# Antibody replacements against an archaeal Hsp20 protein

The target was an Hsp20/alpha crystallin family protein from a Candidatus Jordarchaeia archaeon, and the binder was an antibody Fv.

Target sequence: MKRETPTENLFTIIKKLENELRQALEKKREIEFPLADIVESEAEYTVFIDLPGADKNKIILNAADNYLDLSVDIQSPDFGPVRYLLRERPQGSIKRRFTFPEKIDVNSIKAKYSGNNGVLEIHIPKKGTSEKLDKVD

Starting design: VH: EVQLVQSGAEVKKPGSSVKVSCKASGYSFTYSYIHWVRQAPGQSLEWIGYILSGSGYTDYNQKFKNRATLTVDNPTNTAYMELSSLRSEDTAFYYCVNENGYIKYWGQGTLVTVSS VL: DIQLTQSPSTLSASVGDRVTITCRASESITSGGRKYLTWFQQKPGKAPKLLMYAGDKLHSGVPSRFSGSGSGTEFTLTISSLQPDDFATYYCQQAYRSKWSFGQGTKVEVK

The two are predicted to dock like this:
Amino acid sequence: MKRETPTENLFTIIKKLENELRQALEKKREIEFPLADIVESEAEYTVFIDLPGADKNKIILNAADNYLDLSVDIQSPDFGPVRYLLRERPQGSIKRRFTFPEKIDVNSIKAKYSGNNGVLEIHIPKKGTSEKLDKVD
Amino acid sequence: EVQLVQSGAEVKKPGSSVKVSCKASGYSFTYSYIHWVRQAPGQSLEWIGYILSGSGYTDYNQKFKNRATLTVDNPTNTAYMELSSLRSEDTAFYYCVNENGYIKYWGQGTLVTVSS
Amino acid sequence: DIQLTQSPSTLSASVGDRVTITCRASESITSGGRKYLTWFQQKPGKAPKLLMYAGDKLHSGVPSRFSGSGSGTEFTLTISSLQPDDFATYYCQQAYRSKWSFGQGTKVEVK
């Protein structure tokens, strides 16, 4: 008697599990890393970003309109030929976009990285919307 | 009820220092903009500076940059303003002001009197 | 440093009067349509109270007889019909680039 292997059933189950894992990882990535808080005064936003072990000279900030893009490369130690039981430390390129309710003054952004705490602090002045801007001669 | 409670009045001699406290009740200062403002009797308001709690980031009015020190003790939810090298013209009510977006919550004020 | 000058410094008025207070800034405190001006009311022995923010927006719980206008370097606070509770000193304040300064105040007194 020839045994049938339900290869397409198994493939479908594996693909479904793979998609569920991908969706969970995307949700975690969107919510968690790098962790940040944003607070607001009358005149500015202040962003606090947890970046332990970052090299301040390799932190890249790009801003426009109402968003701030963070990019930083973090190098994890290479322990050579070891068996990892757990490997969760960030490595490679870390990117996150922060979006604000109002336009920001890109030319007046100030940033400070505290190596003692591993926190990047970014002060972002607000820039309101003007309805008069489209007058061109 | 006032959400910010400041320390009591102080009488100081010229050349000494004063440290005024400002304690929030009912909520945490975490990531709060805490400004300090003074008002000499019968005069206008004068901005000293602010501290952002949590990080300790400060920005000062240039007039006070060398004499004023702003700090926050997060465990006790208390902000401090220290003014050194006191003179008679430093006699004023000192206010802490918690800025939350557009809203500004004022402490009750602390009278500091500088006289010989 | 941005200086604010209020006028008048003292104003005598009766209940029911229309009162206008002007605040002039040494440089523009409007950027991209945002107005960095706040109005406070202060009574003797008390801390200032917020009246208006962003130049023309009424703080919650403040009576609608208070209104604000202006942009750039010149702003006004208007009380359309003065009430007994409105006898106080009024201050303008600017927060451009997170640095504060205040006008010298306008005292509104009983005539």
């Amino acid at each position: 008697m020839k045994r049938e292997t339900p290869t397409e059933n198994l493939f479908t189950i594996i693909k479904k599990l793979e998609n569920e894992l991908r969706q969970a990882l995307e949700k975690k990535r969107e919510i968690e890393f790098p962790l940040a808080d944003i607070v607001e005064s009358e005149a500015e936003y202040t962003v606090f970003i947890d970046l332990p072990g970052a090299d301040k000279n390799k932190i890249i900030l790009n801003a426009a309109d109402n968003y701030l893009d963070l990019s930083v490369d973090i190098q994890s130690p290479d322990f050579g030929p070891v068996r990892y039981l757990l490997r969760e430390r960030p490595q490679g390129s870390i990117k996150r976009r922060f979006t604000f309710p109002e336009k920001i003054d890109v030319n007046s952004i100030k940033a400070k990285y505290s190596g003692n705490n591993g926190v990047l602090e970014i002060h972002i002045p607000k820039k309101g919307t003007s309805e008069k801007l489209d007058k061109v001669d | 009820e006032v959400q910010l409670v400041q320390s009591g009045a102080e009488v100081k001699k010229p050349g000494s220092s004063v440290k005024v406290s400002c304690k929030a009740s009912g909520y945490s200062f975490t990531y709060s903009y805490i400004h300090w403002v003074r008002q000499a009797p019968g005069q206008s308001l004068e901005w000293i500076g602010y501290i952002l709690s949590g990080s300790g980031y400060t920005d000062y009015n240039q007039k006070f940059k060398n004499r004023a020190t702003l700090t926050v003790d997060n465990p006790t939810n208390t902000a401090y303003m220290e003014l050194s090298s006191l003179r008679s013209e430093d006699t004023a009510f000192y206010y802490c002001v918690n800025e939350n977006g557009y809203i500004k919550y004022w402490g009750q004020g602390t009278l500091v009197t500088v006289s010989s | 440093d941005i200086q604010l000058t209020q006028s008048p410094s003292t104003l005598s008025a009766s209940v029911g009067d229309r009162v206008t207070i002007t605040c002039r800034a040494s440089e523009s405190i409007t950027s991209g349509g945002r107005k960095y001006l706040t109005w406070f009311q202060q009574k003797p022995g008390k801390a200032p109270k917020l009246l208006m923010y962003a130049g023309d927006k009424l703080h919650s719980g403040v009576p609608s007889r208070f209104s604000g206008s202006g942009s750039g370097t010149e702003f006004t606070l208007t009380i359309s019909s003065l009430q007994p509770d409105d006898f106080a000193t009024y201050y303008c304040q600017q927060a451009y680039r997170s640095k504060w300064s205040f006008g010298q105040g306008t005292k509104v007194e009983v005539k």

The site centered on an acidic stretch of the target, running from Asp37 and Glu40 in one strand, through a loop bearing Glu42, to Glu44 in the next. Val39, Thr46, Phe48, Glu121 and His123 extended the strand surface, while other loops supplied Glu102 and the segment around Lys126.

Binder residues carry HC or LC for the heavy or light chain, and unprefixed residues belong to the target. Numbering is sequential along each chain. All structures and outcomes here were predicted by a model and, though plausible, remain unverified by experiment.

## HC Y33W

The way I saw it, HC Y33W was a predicted loss for binding. In CDR-H1, HC Tyr33 had rested against Glu40, Ser41 and Glu44 and hydrogen-bonded to Glu44 and Thr46. The tryptophan variant could not be placed reliably, perhaps because its ring was larger and lacked the hydroxyl.

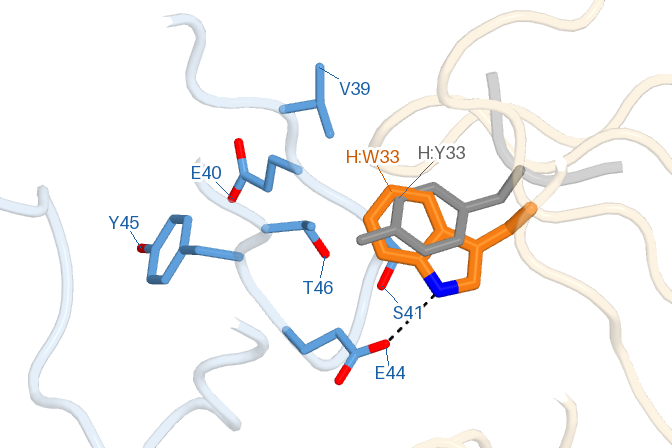
HC Y33W, with the old side chain gray, the new one orange and target residues Val39 through Thr46 blue. Only one of the repeated predictions is pictured each time, with dashes for its possible hydrogen bonds; only those that persist from model to model count as bonds in the text.

## HC Y50R

Predicted binding strength for HC Y50R seemed lower than for the starting design. HC Tyr50 in CDR-H2 had only grazed Glu44 and His123. Arginine might have suited the nearby acid, but the model gave no dependable arrangement, leaving the cause unclear.

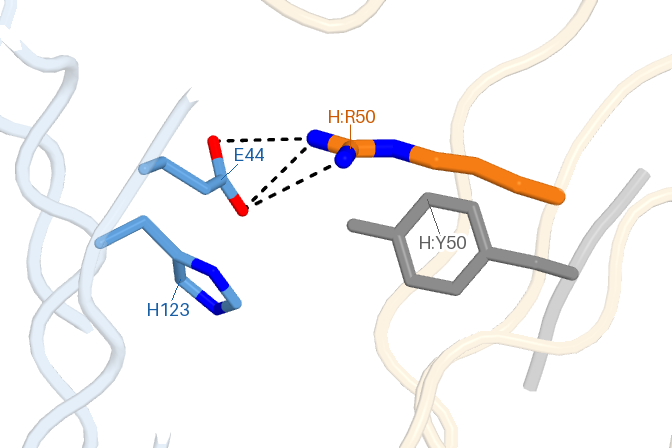
HC Y50R near target Glu44 and His123.

## LC K99Q

If I had to sum up the prediction for LC K99Q in a word, it would be better. The replacement removed a positive charge from CDR-L3, but neither side chain touched the target consistently, so contacts did not explain the gain. It was carried forward.

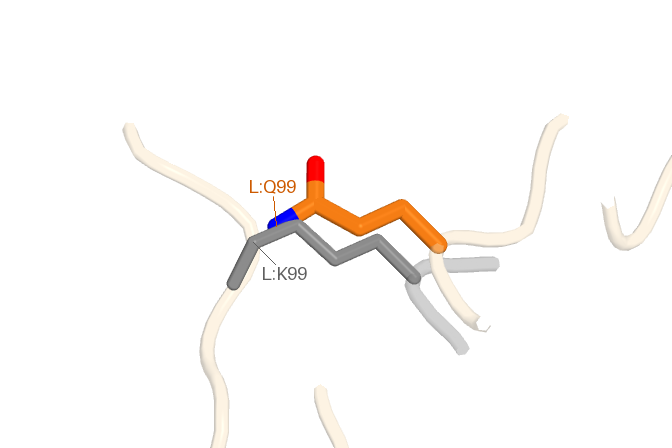
LC K99Q, with no target residue close enough to draw.

## HC S55T

As I read it, HC S55T was a loss for modelled binding against the best design so far. HC Ser55 in CDR-H2 had hydrogen-bonded to Glu121. Threonine kept a hydroxyl, yet the complex became uncertain, suggesting little room for its extra methyl group.

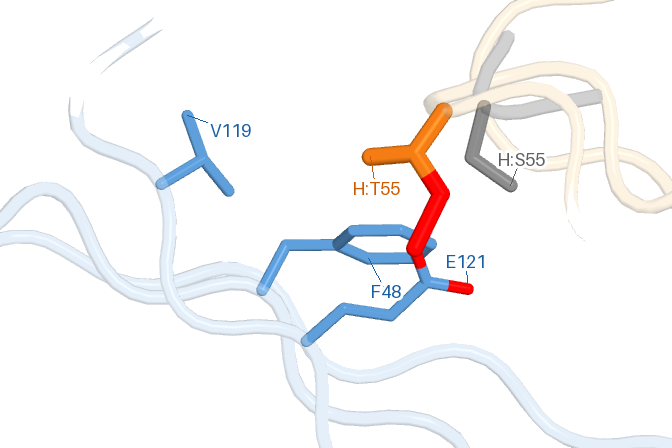
HC S55T near target Phe48, Val119 and Glu121.

## LC Y36H

Computed binding for LC Y36H seemed stronger than for the best design so far. In CDR-L1, LC Tyr36 had merely brushed Glu42, Lys126 and Lys127, whereas histidine lay against Glu42 and hydrogen-bonded to it. The shorter side chain probably positioned a donor better for that acid. This replacement was kept.

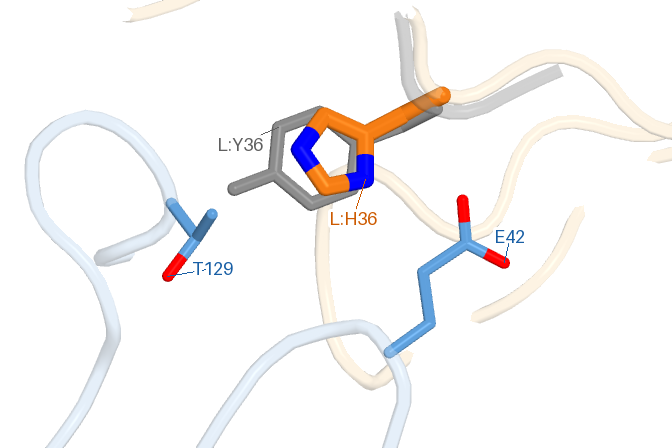
LC Y36H near target Glu42 and Thr129, with the old binder laid onto the new pose.

## LC A95S

In a word, the prediction for LC A95S was worse. LC Ala95 in CDR-L3 had packed against Glu42. Serine hydrogen-bonded to it instead, and LC Ser31 reached Gly128, but LC His36 lost both its bond and its packing with Glu42. The new hydroxyl may have displaced a more useful partner.

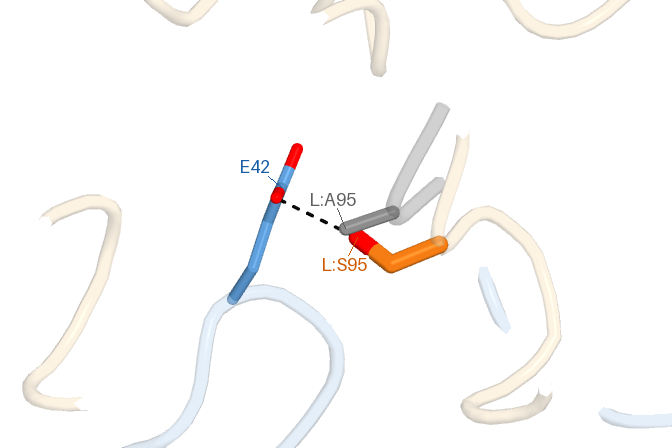
LC A95S beside target Glu42.

## HC Y102F

To my eye, HC Y102F was a predicted loss for binding. Phenylalanine preserved this CDR-H3 position's packing against Glu42 but could not make the tyrosine's hydrogen bond to Glu102. The backbone bonds from HC Gly101 to Glu40 and Glu42 also disappeared, so the hydroxyl may have helped seat the loop.

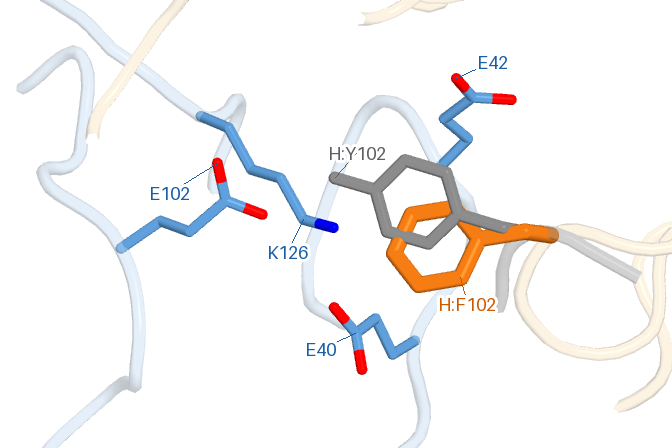
HC Y102F among target Glu40, Glu42, Glu102 and Lys126.

## HC Y31R

Expected binding strength for HC Y31R was higher than for the best design so far. HC Tyr31 in CDR-H1 had leaned on Asp37, Val39 and Phe48. Arginine gave up Val39, kept the others and added a salt bridge to Asp37, while HC Tyr102 gained packing with Glu102. Its long chain apparently supplied both nonpolar contact and a matching charge, and it was carried forward.

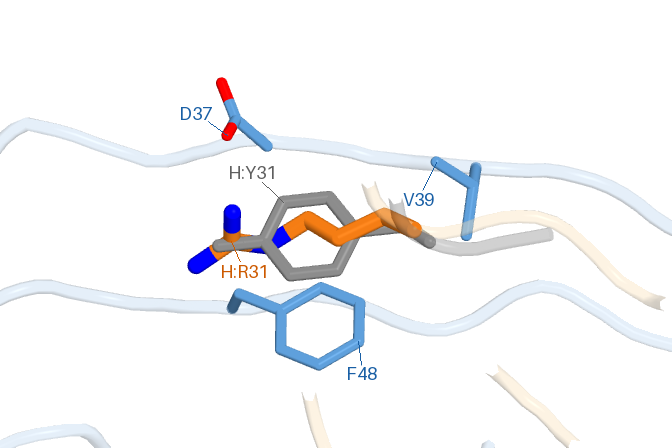
HC Y31R near target Asp37, Val39 and Phe48.

## HC Y33R

Summed up briefly, the prediction for HC Y33R was far worse. Arginine formed a salt bridge with Glu44 and still bonded to Thr46, but lost the tyrosine's packing against Val39 and Glu40. HC Leu52 also lost contact with Thr46 and Phe48, and HC Tyr102 its packing with Glu102. Charge apparently could not replace a ring that supported the surrounding fit.

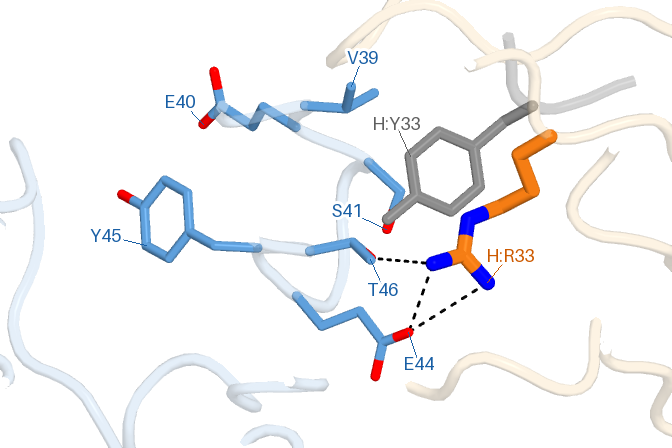
HC Y33R beside target Val39, Glu40, Glu44 and Thr46.

## LC A95Y

The way I saw it, LC A95Y was a large loss for predicted binding. Where alanine had simply touched Glu42, tyrosine added a hydrogen bond and reached Ala43. However, the binder shifted, LC Arg34 approached the like-charged Lys126, and both LC Arg34 and HC Tyr102 stopped packing against Glu102. The ring was probably too bulky.

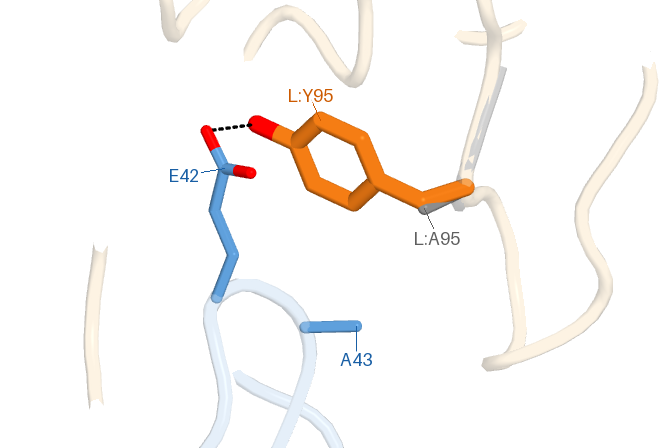
LC A95Y near target Glu42 and Ala43, with the old binder laid onto the new pose.

## HC E99D

Modelled binding for HC E99D seemed far weaker than for the best design so far. Aspartate kept this CDR-H3 position's contact with Ser41 and its bond to the Glu42 backbone, and no longer sat close to that residue's negative charge. Elsewhere, HC Arg31 reached Val39 and LC Arg97 lost a bond to the Ser130 backbone. These changes did not explain so large a drop.

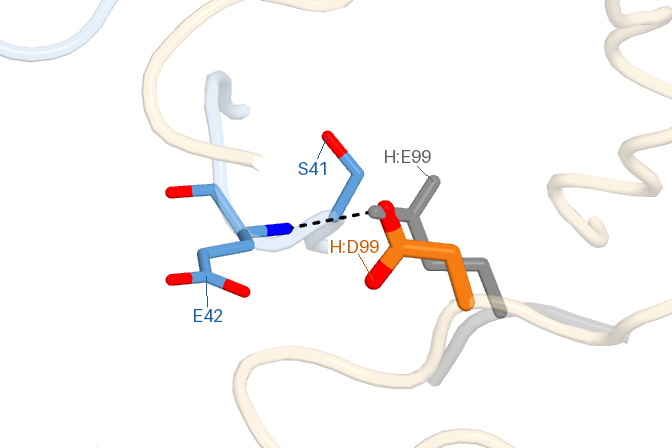
HC E99D beside target Ser41 and Glu42.

## LC L37Q

My one word for the computed effect of LC L37Q would be worse. Both side chains at this CDR-L1 position only skimmed Glu42. Despite new packing by HC Arg31 and LC Ser31, LC Arg97 lost contacts with Gly128 and Thr129, hinting that leucine supported the neighboring loops indirectly.

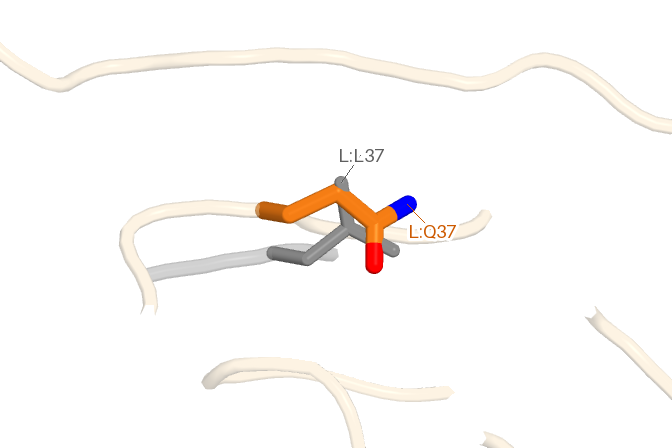
LC L37Q, with no target residue near enough to show.

## HC L52V

In my reading, HC L52V was a predicted loss for binding. HC Leu52 in CDR-H2 had covered Thr46 and Phe48, whereas valine touched His123 instead. HC Tyr33 and HC Tyr50 gained hydrogen bonds, while LC Arg97 lost those to Gly128 and Ser130. Valine was probably too short to fill leucine's place.

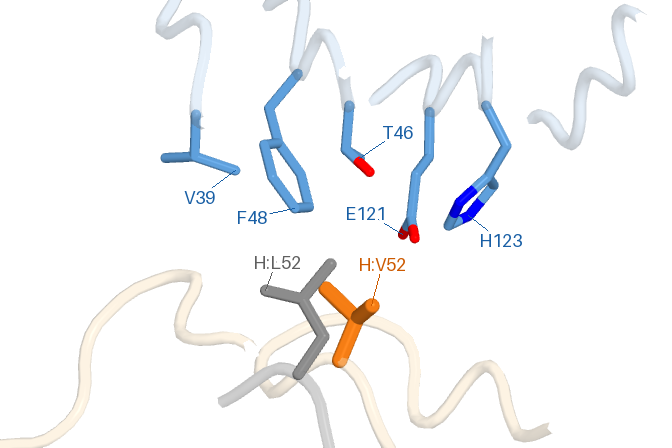
HC L52V near target Thr46, Phe48 and His123.

## LC L37R

Predicted binding strength for LC L37R seemed lower than for the best design so far. Like leucine, arginine hardly engaged Glu42. The binder moved, and although LC Arg97 bonded to Ser108, LC Arg34 lost its salt bridge to Glu102 and LC Ser31 its bond to the Lys127 backbone. This again suggested a structural role for leucine.

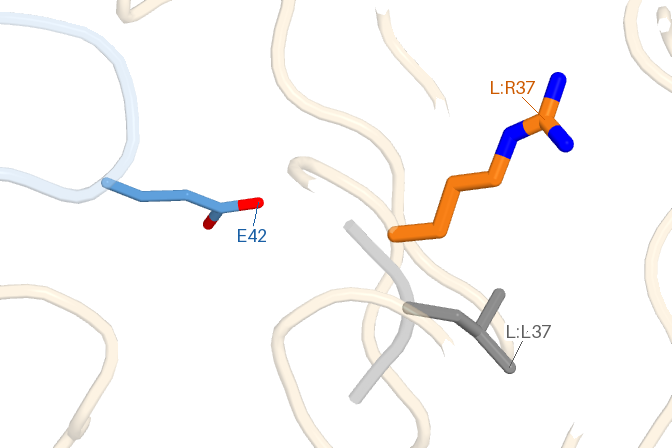
LC L37R near target Glu42.

## HC Y57R and LC S98N

In a word, HC Y57R with LC S98N was predicted to be better. HC Tyr57 in CDR-H2 had rested on His123. Arginine kept that contact, formed salt bridges with Glu44 and Glu121, and hydrogen-bonded to Thr46. In CDR-L3, LC Ser98 had by then only grazed Ala43, and asparagine remained peripheral. Charge pairing was a plausible reason for the gain, but neither replacement was tested alone. Both were kept.

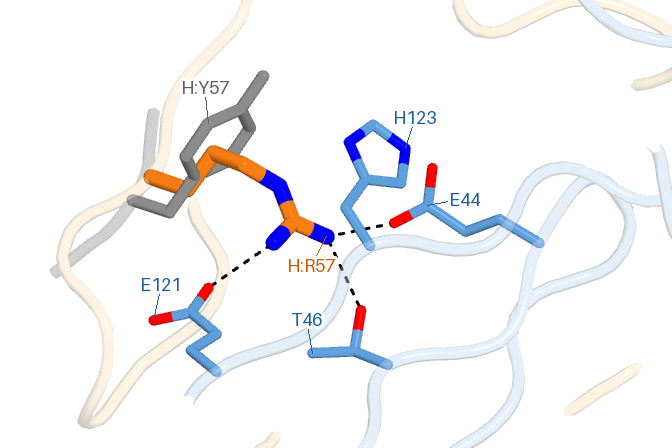
HC Y57R among target Glu44, Thr46, Glu121 and His123.

## HC L52F and LC N98A

As I saw it, HC L52F with LC N98A was a large loss for expected binding. HC Leu52 had packed against Thr46 and Phe48, while LC Asn98 had lightly brushed Ala43, Glu44 and His123. No trustworthy complex emerged for the variant. Phenylalanine may have crowded the strand surface, but the two effects could not be separated.

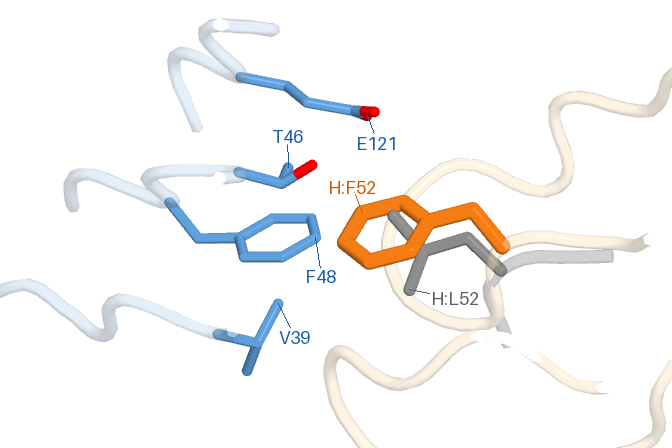
HC L52F near target Val39, Thr46, Phe48 and Glu121, with the variant laid onto the earlier design's pose.

## The resulting design and what the predictions favored

The best design overall combined HC Y31R and Y57R with LC Y36H, S98N and K99Q. It was predicted to bind far better than the start, with a confidently modelled interface.

Final design: VH: EVQLVQSGAEVKKPGSSVKVSCKASGYSFTRSYIHWVRQAPGQSLEWIGYILSGSGRTDYNQKFKNRATLTVDNPTNTAYMELSSLRSEDTAFYYCVNENGYIKYWGQGTLVTVSS VL: DIQLTQSPSTLSASVGDRVTITCRASESITSGGRKHLTWFQQKPGKAPKLLMYAGDKLHSGVPSRFSGSGSGTEFTLTISSLQPDDFATYYCQQAYRNQWSFGQGTKVEVK

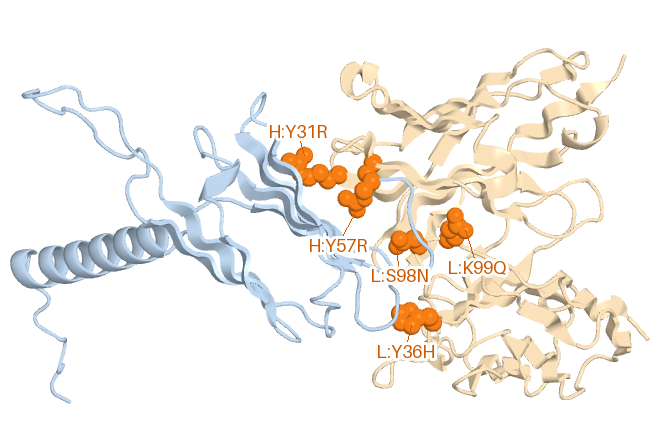
The whole final complex, with the target pale blue, the binder pale orange and side chains that differ from the start as orange spheres.

The predictions favored positive charge where it could reach the target's acids while retaining packing: HC Arg31 at Asp37 and, within a paired replacement, HC Arg57 at Glu44 and Glu121. On the same strands, they preferred the ring and hydroxyl of HC Tyr33, the medium-sized nonpolar HC Leu52 and the small HC Ser55.

Around Glu42, the favored design offered a hydrogen bond from LC His36, a salt bridge from HC Lys104, backbone pairing from HC Gly101, a compact LC Ala95 and the full length of HC Glu99. The hydroxyl of HC Tyr102 and the charge of LC Arg34 engaged Glu102.

The predictions argued against arginine at HC positions 33 and 50, polar substitutes for LC Leu37, and resizing closely fitted side chains. A new salt bridge or hydrogen bond was no assurance of improvement when neighboring contacts were lost with it.